# Fitting a minibinder to a tRNA methyltransferase

A tryptophan presents its broad ring from a helix of our target, tRNA (guanine(37)-N(1))-methyltransferase. That helix, the target's first strand and its C-terminal tail form most of the site for an 87-residue minibinder.

Target sequence: MSETQIRIDLVDDANAGELLTLRRAAFVTEAQQYGDPNIPPLTQTLHELREDLARDDVTTIGAWEGHRLVGSVRVEIEGQKATLGRLAVAPDQQGHGIGTQLMWAVLPYLPDETKEIWVFTGKDSLQNLALYQRQGYEEQYDKSAGDLTFTYLRRILGEAQARSAH

Starting binder: QNPDGRTVLVVMVIDLSTGRVRYATMPEDEDEEGGPPTLESLQLSPEELRELRALRSDEAIRAFMRRVLAENGLRNVRLSFSAREAQ

Here is the predicted structure of the unmutated complex.
């Protein structure tokens, strides 16, 4: 298979329909794993998604192969805390490192004052837990919502490392 | 410089108003773990910022920034960027 270049950039309102389609496709596996077709990524409407994209405290980052949106992650900012969510990779593009790239790509988009990043995932989502731990996130606590239990993980951020000027 | 000369993926955000560049680096090959990624930064000189702002295409900007990264010891870079005015 030829090496494919992935472009990372912000997702805006013009991309909303494709983002909806991506999220619907990407979260089917999670729905099947939990036996629940009504998890939030599968029930969000286009109107709600457009409203979310427009929030001042939300940044949505996408990964493109050519003109196709093949991955996305959502960052919500509250004070010095960032919370990542809706990490999605197109089913035909999984296993190519796009999820890892998106996790790294959030860093330069964070406000300067951000001191910690939070993620959460189902307590039995072992692949997600391992991914987050490799990215410097540490388990903090579990929280139940109905019949589901989620593990919350946090990464503490240091100051940006400056490089020498020329 | 790249730890072993392999291709490095770079995602960067360029602040066109200040010349500050923030970026994260990662190895292209996911099974080569160097630890969790960190946020890095560099400051364009006034001359570099002026040159950058005169560029009119993403390809020209990418070539310029790849050169800047190489001058700072980071070679074999696949680069994704956003350039923004501060708000």
């Amino acid at each position: 298979m030829s090496e494919t270049q992935i472009r990372i950039d912000l997702v805006d309102d013009a991309n909303a329909g494709e983002l909806l389609t991506l999220r619907r496709a990407a979260f089917v596996t999670e729905a099947q794993q939990y036996g629940d077709p009504n998890i939030p990524p599968l029930t969000q409407t286009l109107h709600e998604l457009r409203e979310d994209l427009a929030r001042d405290d939300v940044t949505t980052i996408g990964a493109w192969e050519g003109h196709r949106l093949v991955g996305s992650v959502r960052v919500e900012i509250e004070g010095q805390k960032a919370t990542l969510g809706r990490l999605a990779v197109a089913p035909d593009q999984q296993g190519h490192g796009i999820g890892t790239q998106l996790m790294w790509a959030v860093l330069p988009y964070l406000p300067d004052e951000t001191k910690e990043i939070w993620v959460f995932t189902g307590k039995d989502s072992l692949q997600n837990l391992a991914l987050y731990q490799r990215q410097g996130y540490e388990e903090q606590y579990d929280k139940s919502a109905g019949d589901l239990t989620f593990t919350y993980l946090r990464r503490i951020l240091g100051e940006a490392q400056a490089r020498s000027a020329h | 410089q790249n730890p072993d000369g392999r291709t490095v993926l770079v995602v960067m955000v360029i602040d066109l108003s200040t010349g500050r560049v923030r970026y994260a680096t990662m190895p292209e090959d996911e099974d080569e773990e160097g630890g969790p990624p960190t946020l890095e930064s560099l400051q364009l000189s006034p001359e570099e910022l002026r040159e950058l702002r005169a560029l009119r295409s993403d390809e020209a900007i990418r070539a310029f920034m790849r050169r800047v990264l190489a001058e700072n010891g980071l070679r074999n870079v696949r680069l994704s960027f956003s350039a923004r005015e501060a708000q």

The tryptophan is target Trp104, and binder Met26, Pro27 and Pro37 begin in contact with it. All structures and binding outcomes here are computed predictions, not measurements. Each step mutates the incumbent, the best design so far.

## Alanine in place of Ser41, lysine in place of Arg78

Is predicted binding better after these mutations? No, it is essentially unchanged, and the incumbent stays.

Binder residue 41, in the third strand, pairs with target Gln161 and Arg163 through backbone hydrogen bonds, which need no serine hydroxyl. In the fourth strand, lysine rests against target Gln5 as arginine does.

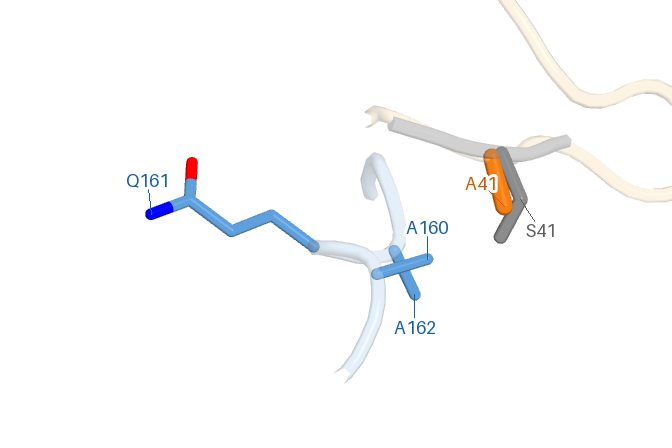
Alanine in place of Ser41 near target Ala160, Gln161 and Ala162, with the old side chain gray, the new one orange and target residues blue. Here and below, any dashes link polar atoms that lie close in one sampled model; the text counts only contacts that most of the models share.

## Valine in place of Ser41, threonine in place of Ser82

True or false: this variant is predicted to bind less tightly than the incumbent? False; it should bind far more tightly, and both mutations are kept.

Binder Val41 preserves the backbone pairing. Thr82, in the binder's fourth strand, retains hydrogen bonds to target Asp9 and Tyr109 and, with its extra methyl group, now meets target Leu10. Binder Arg22 and Ala24 also gain contacts with target Pro108. Both new side chains branch at the beta carbon, which suits strands, but this step cannot divide the credit.

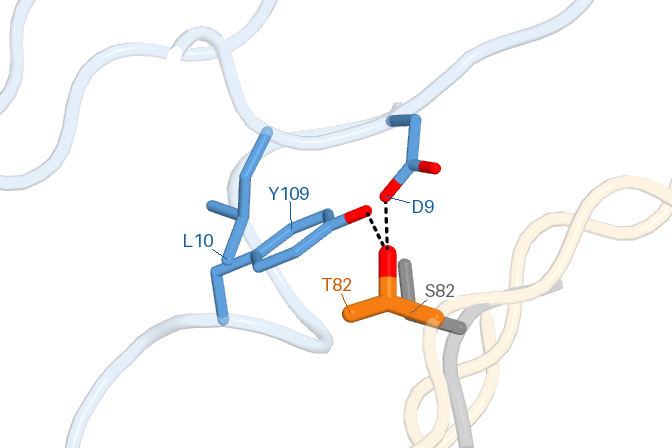
Threonine in place of Ser82, with target Asp9, Leu10 and Tyr109.

## Proline in place of Glu30

In deciding what to keep, should we expect this variant to bind worse? No, it is predicted to bind better, and it becomes the incumbent.

The glutamate, in a binder loop, only grazes target Gly97 and Thr100. Proline settles against both and against Trp104. Target Gln101 gains a hydrogen bond to the backbone of binder Glu28, while losing binder Met26. The compact ring probably fits the start of the target helix and steadies the loop.

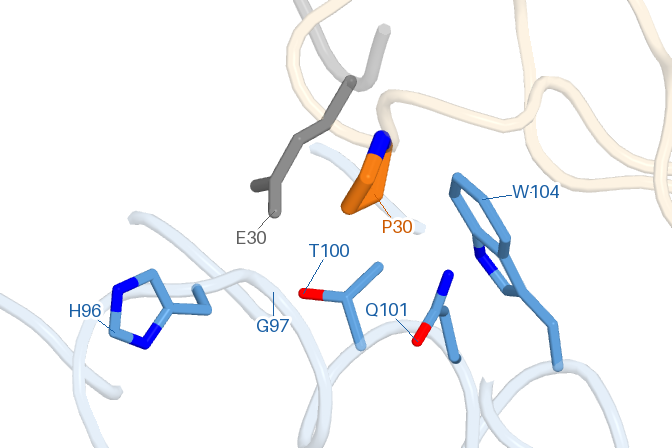
Proline in place of Glu30, with target Gly97, Thr100 and Trp104.

## Leucine in place of Glu40

Would this variant bind better or worse than the incumbent? Worse, the prediction says, so it is dropped.

This third-strand position merely trades a faint contact with target Gln161 for one with Ala160. Elsewhere, some packing is gained, but binder Glu28 loses its hydrogen bond and binder Pro30 leaves target Trp104, so the cost may be indirect.

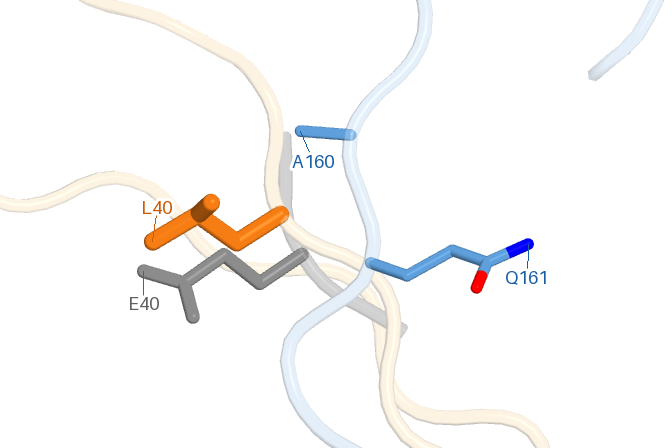
Leucine in place of Glu40, with target Ala160 and Gln161.

## Valine in place of Leu9, isoleucine in place of Pro37

Does modelled binding improve with this pair? No, it stays about level, and neither is kept.

Valine gives up a marginal first-strand contact with target Gln101. In the loop, isoleucine holds target Trp104 and Arg155 and adds Leu107 and Gln135. Losses elsewhere, including the hydrogen bond from binder Glu28, may offset the gains.

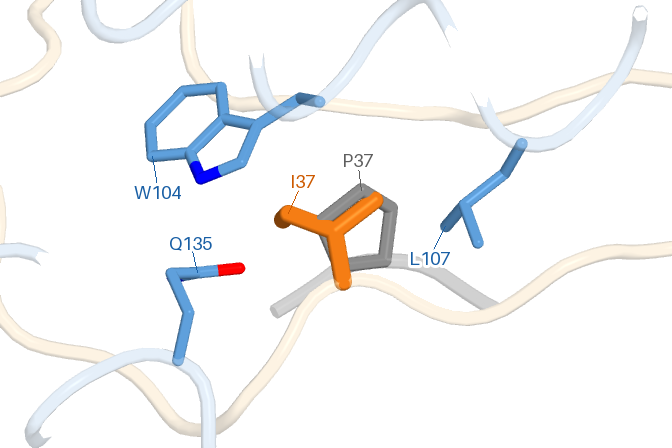
Isoleucine in place of Pro37, with target Trp104, Leu107 and Gln135.

## Leucine in place of Val8, alanine in place of Gly35, isoleucine in place of Leu79

Is it true that these mutations weaken predicted binding? No, they strengthen it, and all three carry forward.

Binder strand positions 8 and 79 have no lasting target contact before or after, and the alanine just brushes target Trp104. The contacts do not explain the gain. Better internal packing or a less flexible loop might, but no mutation is isolated.

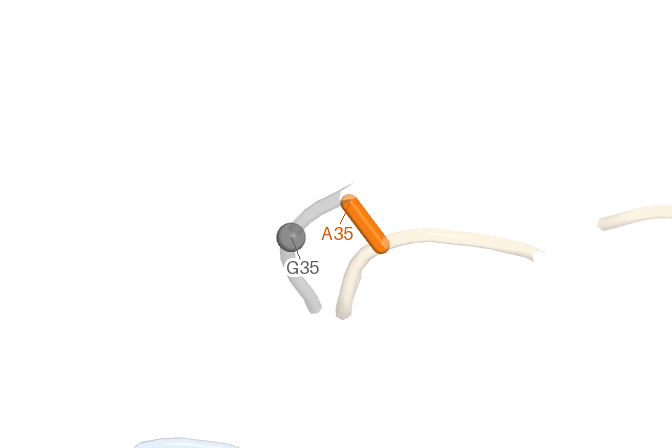
Alanine in place of Gly35, with no target residue near enough to draw.

## Proline in place of Leu9, leucine in place of Pro30

Before we choose between them, should this variant bind worse than the incumbent? Yes, it is predicted to be far worse, and is discarded.

Binder Pro30 now lies against target His96, Gly97 and Gln101, whereas leucine keeps only Gly97. Binder position 9 hardly meets the target, but proline lacks the amide hydrogen used in strand pairing and may disturb the sheet. Either mutation could be responsible.

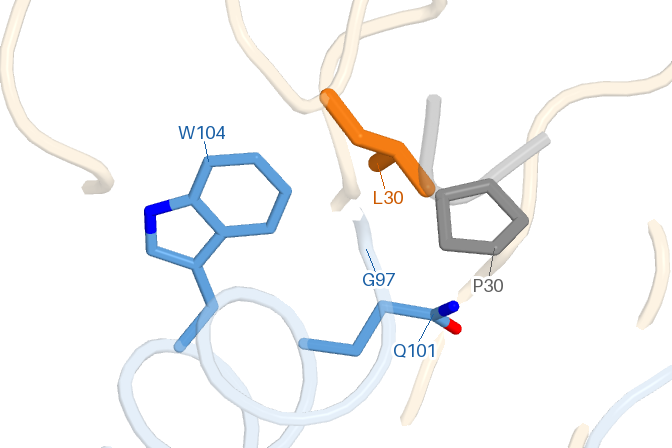
Leucine in place of Pro30, with the old binder overlaid on the new pose beside target Gly97, Gln101 and Trp104.

## Tyrosine in place of Asn72, tryptophan in place of Thr82

Would the variant with these two aromatics bind the target better or worse than the incumbent? Far worse, as computed, so the incumbent stands.

Tryptophan still touches target Leu10 and Tyr109 but forfeits threonine's hydrogen bonds to Asp9 and Tyr109. Tyrosine, in the binder's second helix, exchanges a hydrogen bond to the backbone of target Ser164 for packing along the tail. Bulk seems a poor substitute for polar bonding in at least one of these spots.

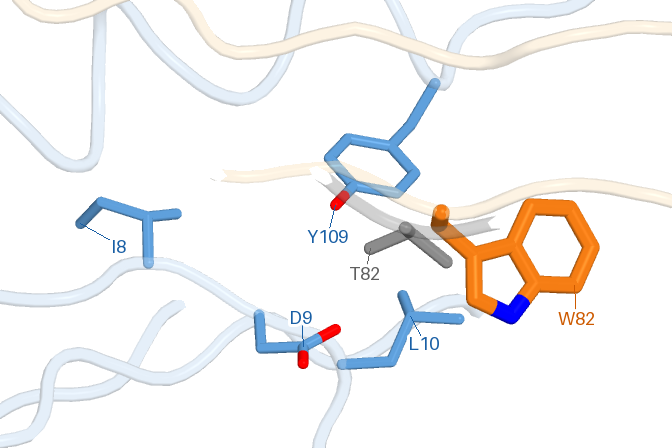
Tryptophan in place of Thr82, with target Ile8, Asp9, Leu10 and Tyr109.

## Histidine in place of Pro30, glutamate in place of Ser80

Is binding expected to be better after this step? No, it is worse, and both mutations are dropped.

Histidine, like leucine, keeps target Gly97 but loses His96 and Gln101. Glutamate lies along target Arg7 and Ile8 without the serine's hydrogen bond to the Ile8 backbone. A short hydroxyl plausibly suits this meeting of strands, though the two effects cannot be separated.

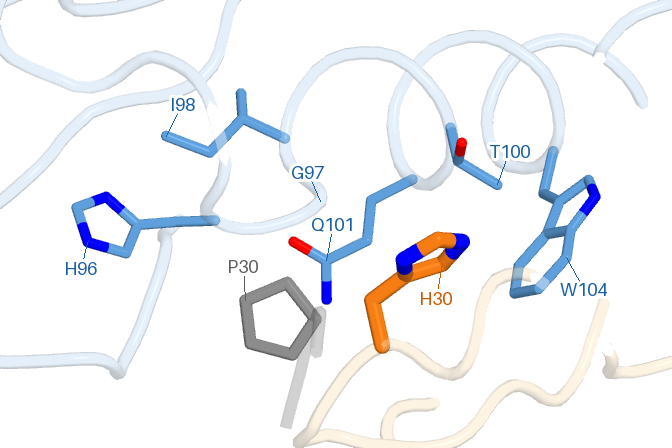
Histidine in place of Pro30, with target His96, Gly97, Gln101 and their neighbours.

## Threonine in place of Asp31, glutamine in place of Arg78

True or false: the modelled variant binds less tightly? False; binding is roughly equal, and the incumbent remains.

Threonine draws back from target His96. Glutamine loosens the contact with target Gln5 and loses a hydrogen bond to the Ile6 backbone. These contacts with target loops appear to contribute little.

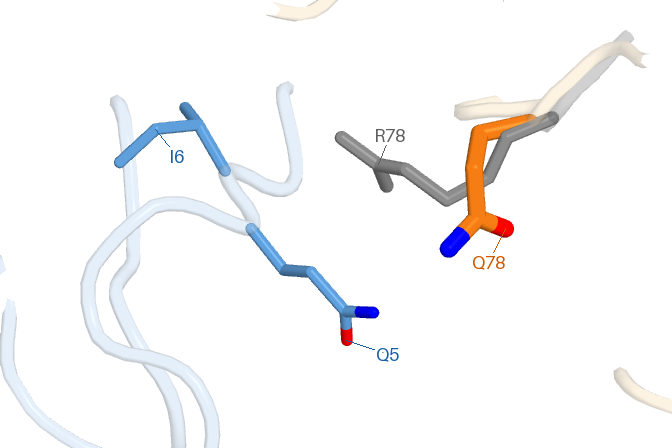
Glutamine in place of Arg78, with target Gln5 and Ile6.

## Isoleucine in place of Gly34, serine in place of Thr38, tyrosine in place of Phe81

As we sort the designs, should we expect this one to bind worse? No, about the same, and it is not adopted.

Before and after, the two loop positions only skim target Trp104, Leu107 and Gln161, and the strand position does likewise at target Ile8 and Asp9. Such light involvement probably explains the tolerance.

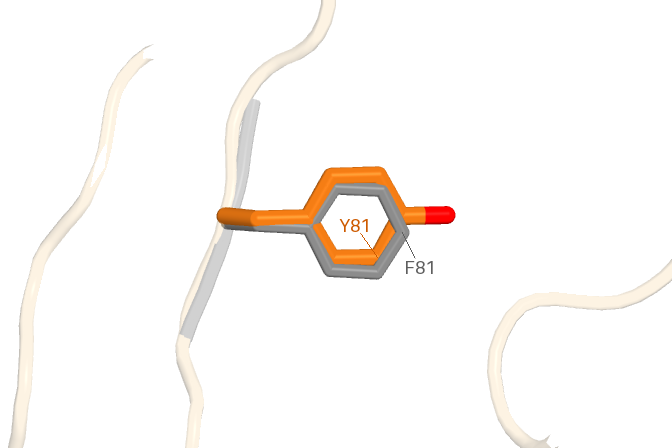
Tyrosine in place of Phe81, with no target residue close enough to show.

## Histidine in place of Tyr23, proline in place of Glu71, tyrosine in place of Asn72

Would this trio bind better or worse than the incumbent? Neither; the prediction is about the same, and nothing is kept.

Histidine, in the second strand, engages target Arg163 more fully, while proline, like glutamate, scarcely reaches target His166. Binder Tyr72 repeats its earlier trade with no evident penalty, suggesting that tryptophan at binder position 82 drives that earlier large loss.

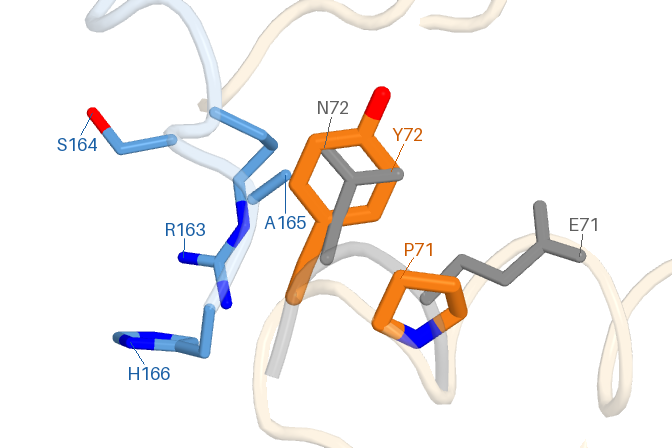
Tyrosine in place of Asn72 and proline in place of Glu71, with target Arg163 through His166.

## Leucine in place of Glu40, aspartate in place of Glu59, leucine in place of Ala83

Is computed binding better with these three? No, it is much the same, so the incumbent holds.

Binder positions 59 and 83 make no stable target contact. In this incumbent, Glu40 forms a salt bridge with target Arg163, which leucine replaces with packing. The same leucine alone hurts an earlier incumbent; the changed background or the companion mutations may account for the difference.

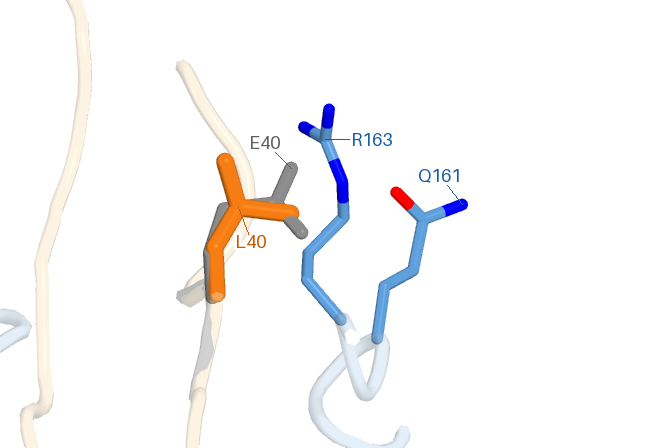
Leucine in place of Glu40, with target Gln161 and Arg163.

## Alanine in place of Val41, lysine in place of Glu71, glutamine in place of Asn72

Is it true that this variant should bind less tightly? No, predicted binding is roughly equal, and the variant is set aside.

Alanine keeps the backbone pairing with target Gln161 but not Arg163. Glutamine leaves target Ser164 to lean on Arg163, and lysine finds no steady partner. Since binder Val41 seems dispensable here, Thr82 is the likelier source of their joint gain.

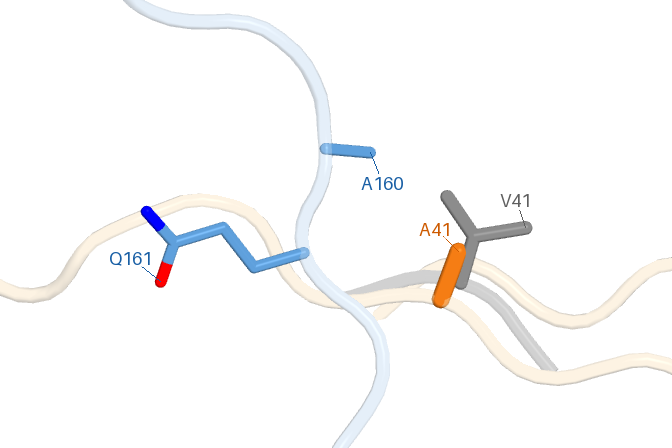
Alanine in place of Val41, with target Ala160 and Gln161.

## Lysine in place of Glu40, tyrosine in place of Arg84

If we are weighing this design, should we expect weaker binding? No, it should be about level with the incumbent, which stays.

Reversing the charge removes the salt bridge to target Arg163, and tyrosine loses arginine's glancing contacts with target Leu10 and Tyr109. A salt bridge to a tail may be worth little, because water competes for both charges.

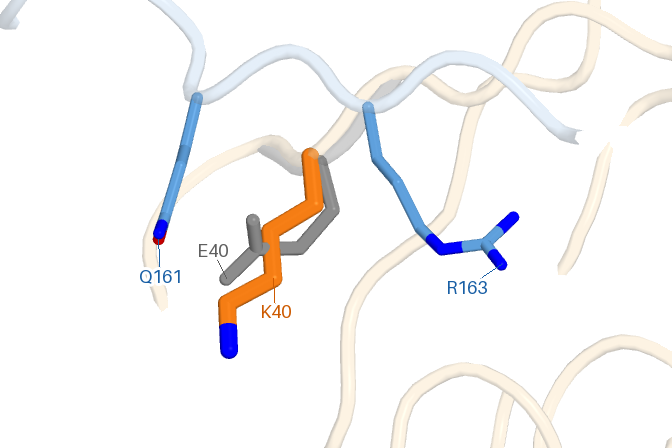
Lysine in place of Glu40, with target Gln161 and Arg163.

## Phenylalanine in place of Val11, methionine in place of Pro27, histidine in place of Glu40

Would binding be better or worse with these mutations? Far worse, by prediction, and none is retained.

Binder Val11, in the first strand, nestles against target Ile8 and Ala105. Phenylalanine also reaches target Gln101 and Trp104, yet binder Pro30 slips off target His96 and Gly97, as though the ring acts as a wedge. Methionine loses a backbone hydrogen bond to target Gln101 and histidine loses the salt bridge, so blame remains uncertain.

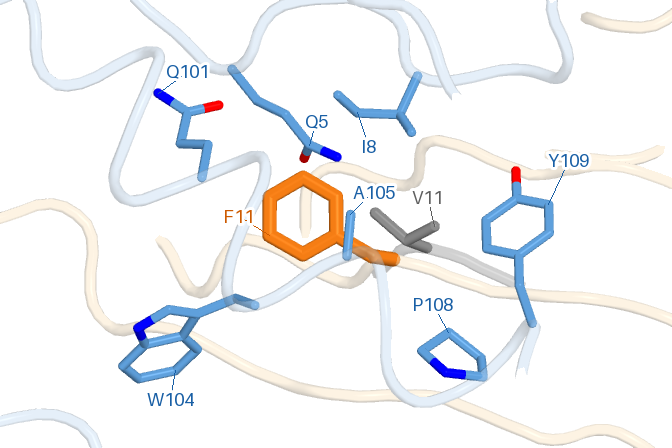
Phenylalanine in place of Val11, with target residues including Ile8, Gln101, Trp104 and Ala105.

## Phenylalanine in place of Val13, lysine in place of Pro37, threonine in place of Leu39

Does this step improve predicted binding? No, it worsens it, and the incumbent stays.

Phenylalanine keeps valine's partners, target Pro108 and Tyr109. In the binder loop, lysine loses target Trp104, and threonine gives up target Pro108 and Ala160 while hydrogen bonding to the Leu107 backbone. Lost nonpolar packing is a reasonable explanation, though no single mutation is tested.

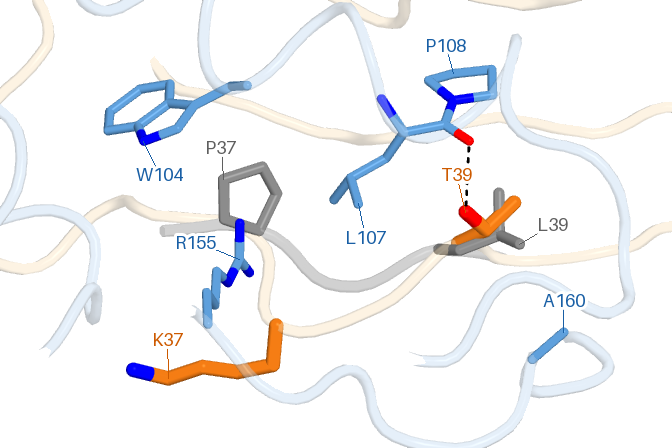
Threonine in place of Leu39 and lysine in place of Pro37, with target Trp104, Leu107, Pro108, Arg155 and Ala160.

## Isoleucine in place of Ala35

True or false: this variant is expected to bind less tightly? False; it is roughly equal, and alanine stays.

The larger side chain loses alanine's faint touch on target Trp104, suggesting that direct contact from this loop position matters little.

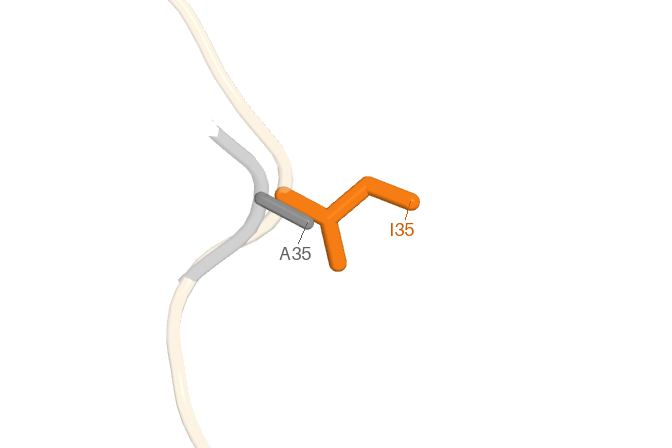
Isoleucine in place of Ala35, with no target residue within drawing range.

## What this target wants from a binder

The best design overall: QNPDGRTLLVVMVIDLSTGRVRYATMPEDPDEEGAPPTLEVLQLSPEELRELRALRSDEAIRAFMRRVLAENGLRNVRISFTAREAQ

It carries leucine in place of Val8, proline in place of Glu30, alanine in place of Gly35, valine in place of Ser41, isoleucine in place of Leu79 and threonine in place of Ser82. It is predicted to bind far better than the start, with a confidently modelled interface.

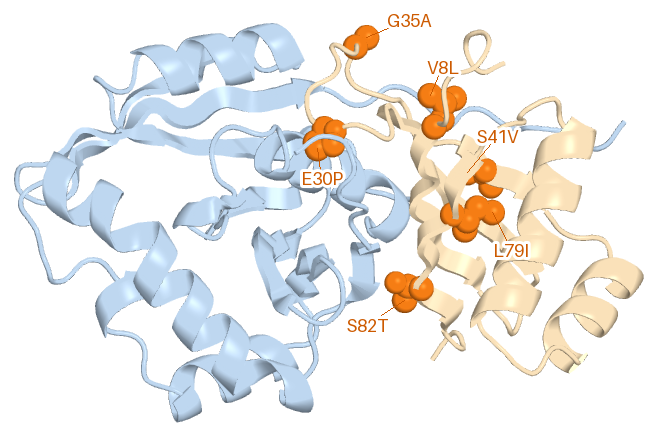
The final complex, with the target pale blue, the binder pale orange and side chains that differ from the start as orange spheres.

The predictions favor moderately sized nonpolar side chains along the target helix from Gln101 to Tyr109, supplied by binder Val11, Val13, Ala24, Met26, Pro37 and Leu39. Near the start of that helix they favor binder Pro30, the only gain traced to a single mutation.

Along the target's first strand, they favor small hydroxyl side chains at binder positions 80 and 82. The target's tail is held largely through the backbone of binder residues 39 and 41, and side chains at 41, 71 and 72 appear freer to vary. Binder Arg20 and Arg22 form salt bridges with target Asp112, although no step tests them.

Designs fare worse in prediction with bulky aromatics at binder positions 11 or 82, proline at 9, replacements for Pro30, or polar residues at 37 and 39, though each warning comes from combined mutations. Leucine at 40 is neutral at best. Overall, the predictions favor a close fit on the target's helix and strand over simply adding bulk.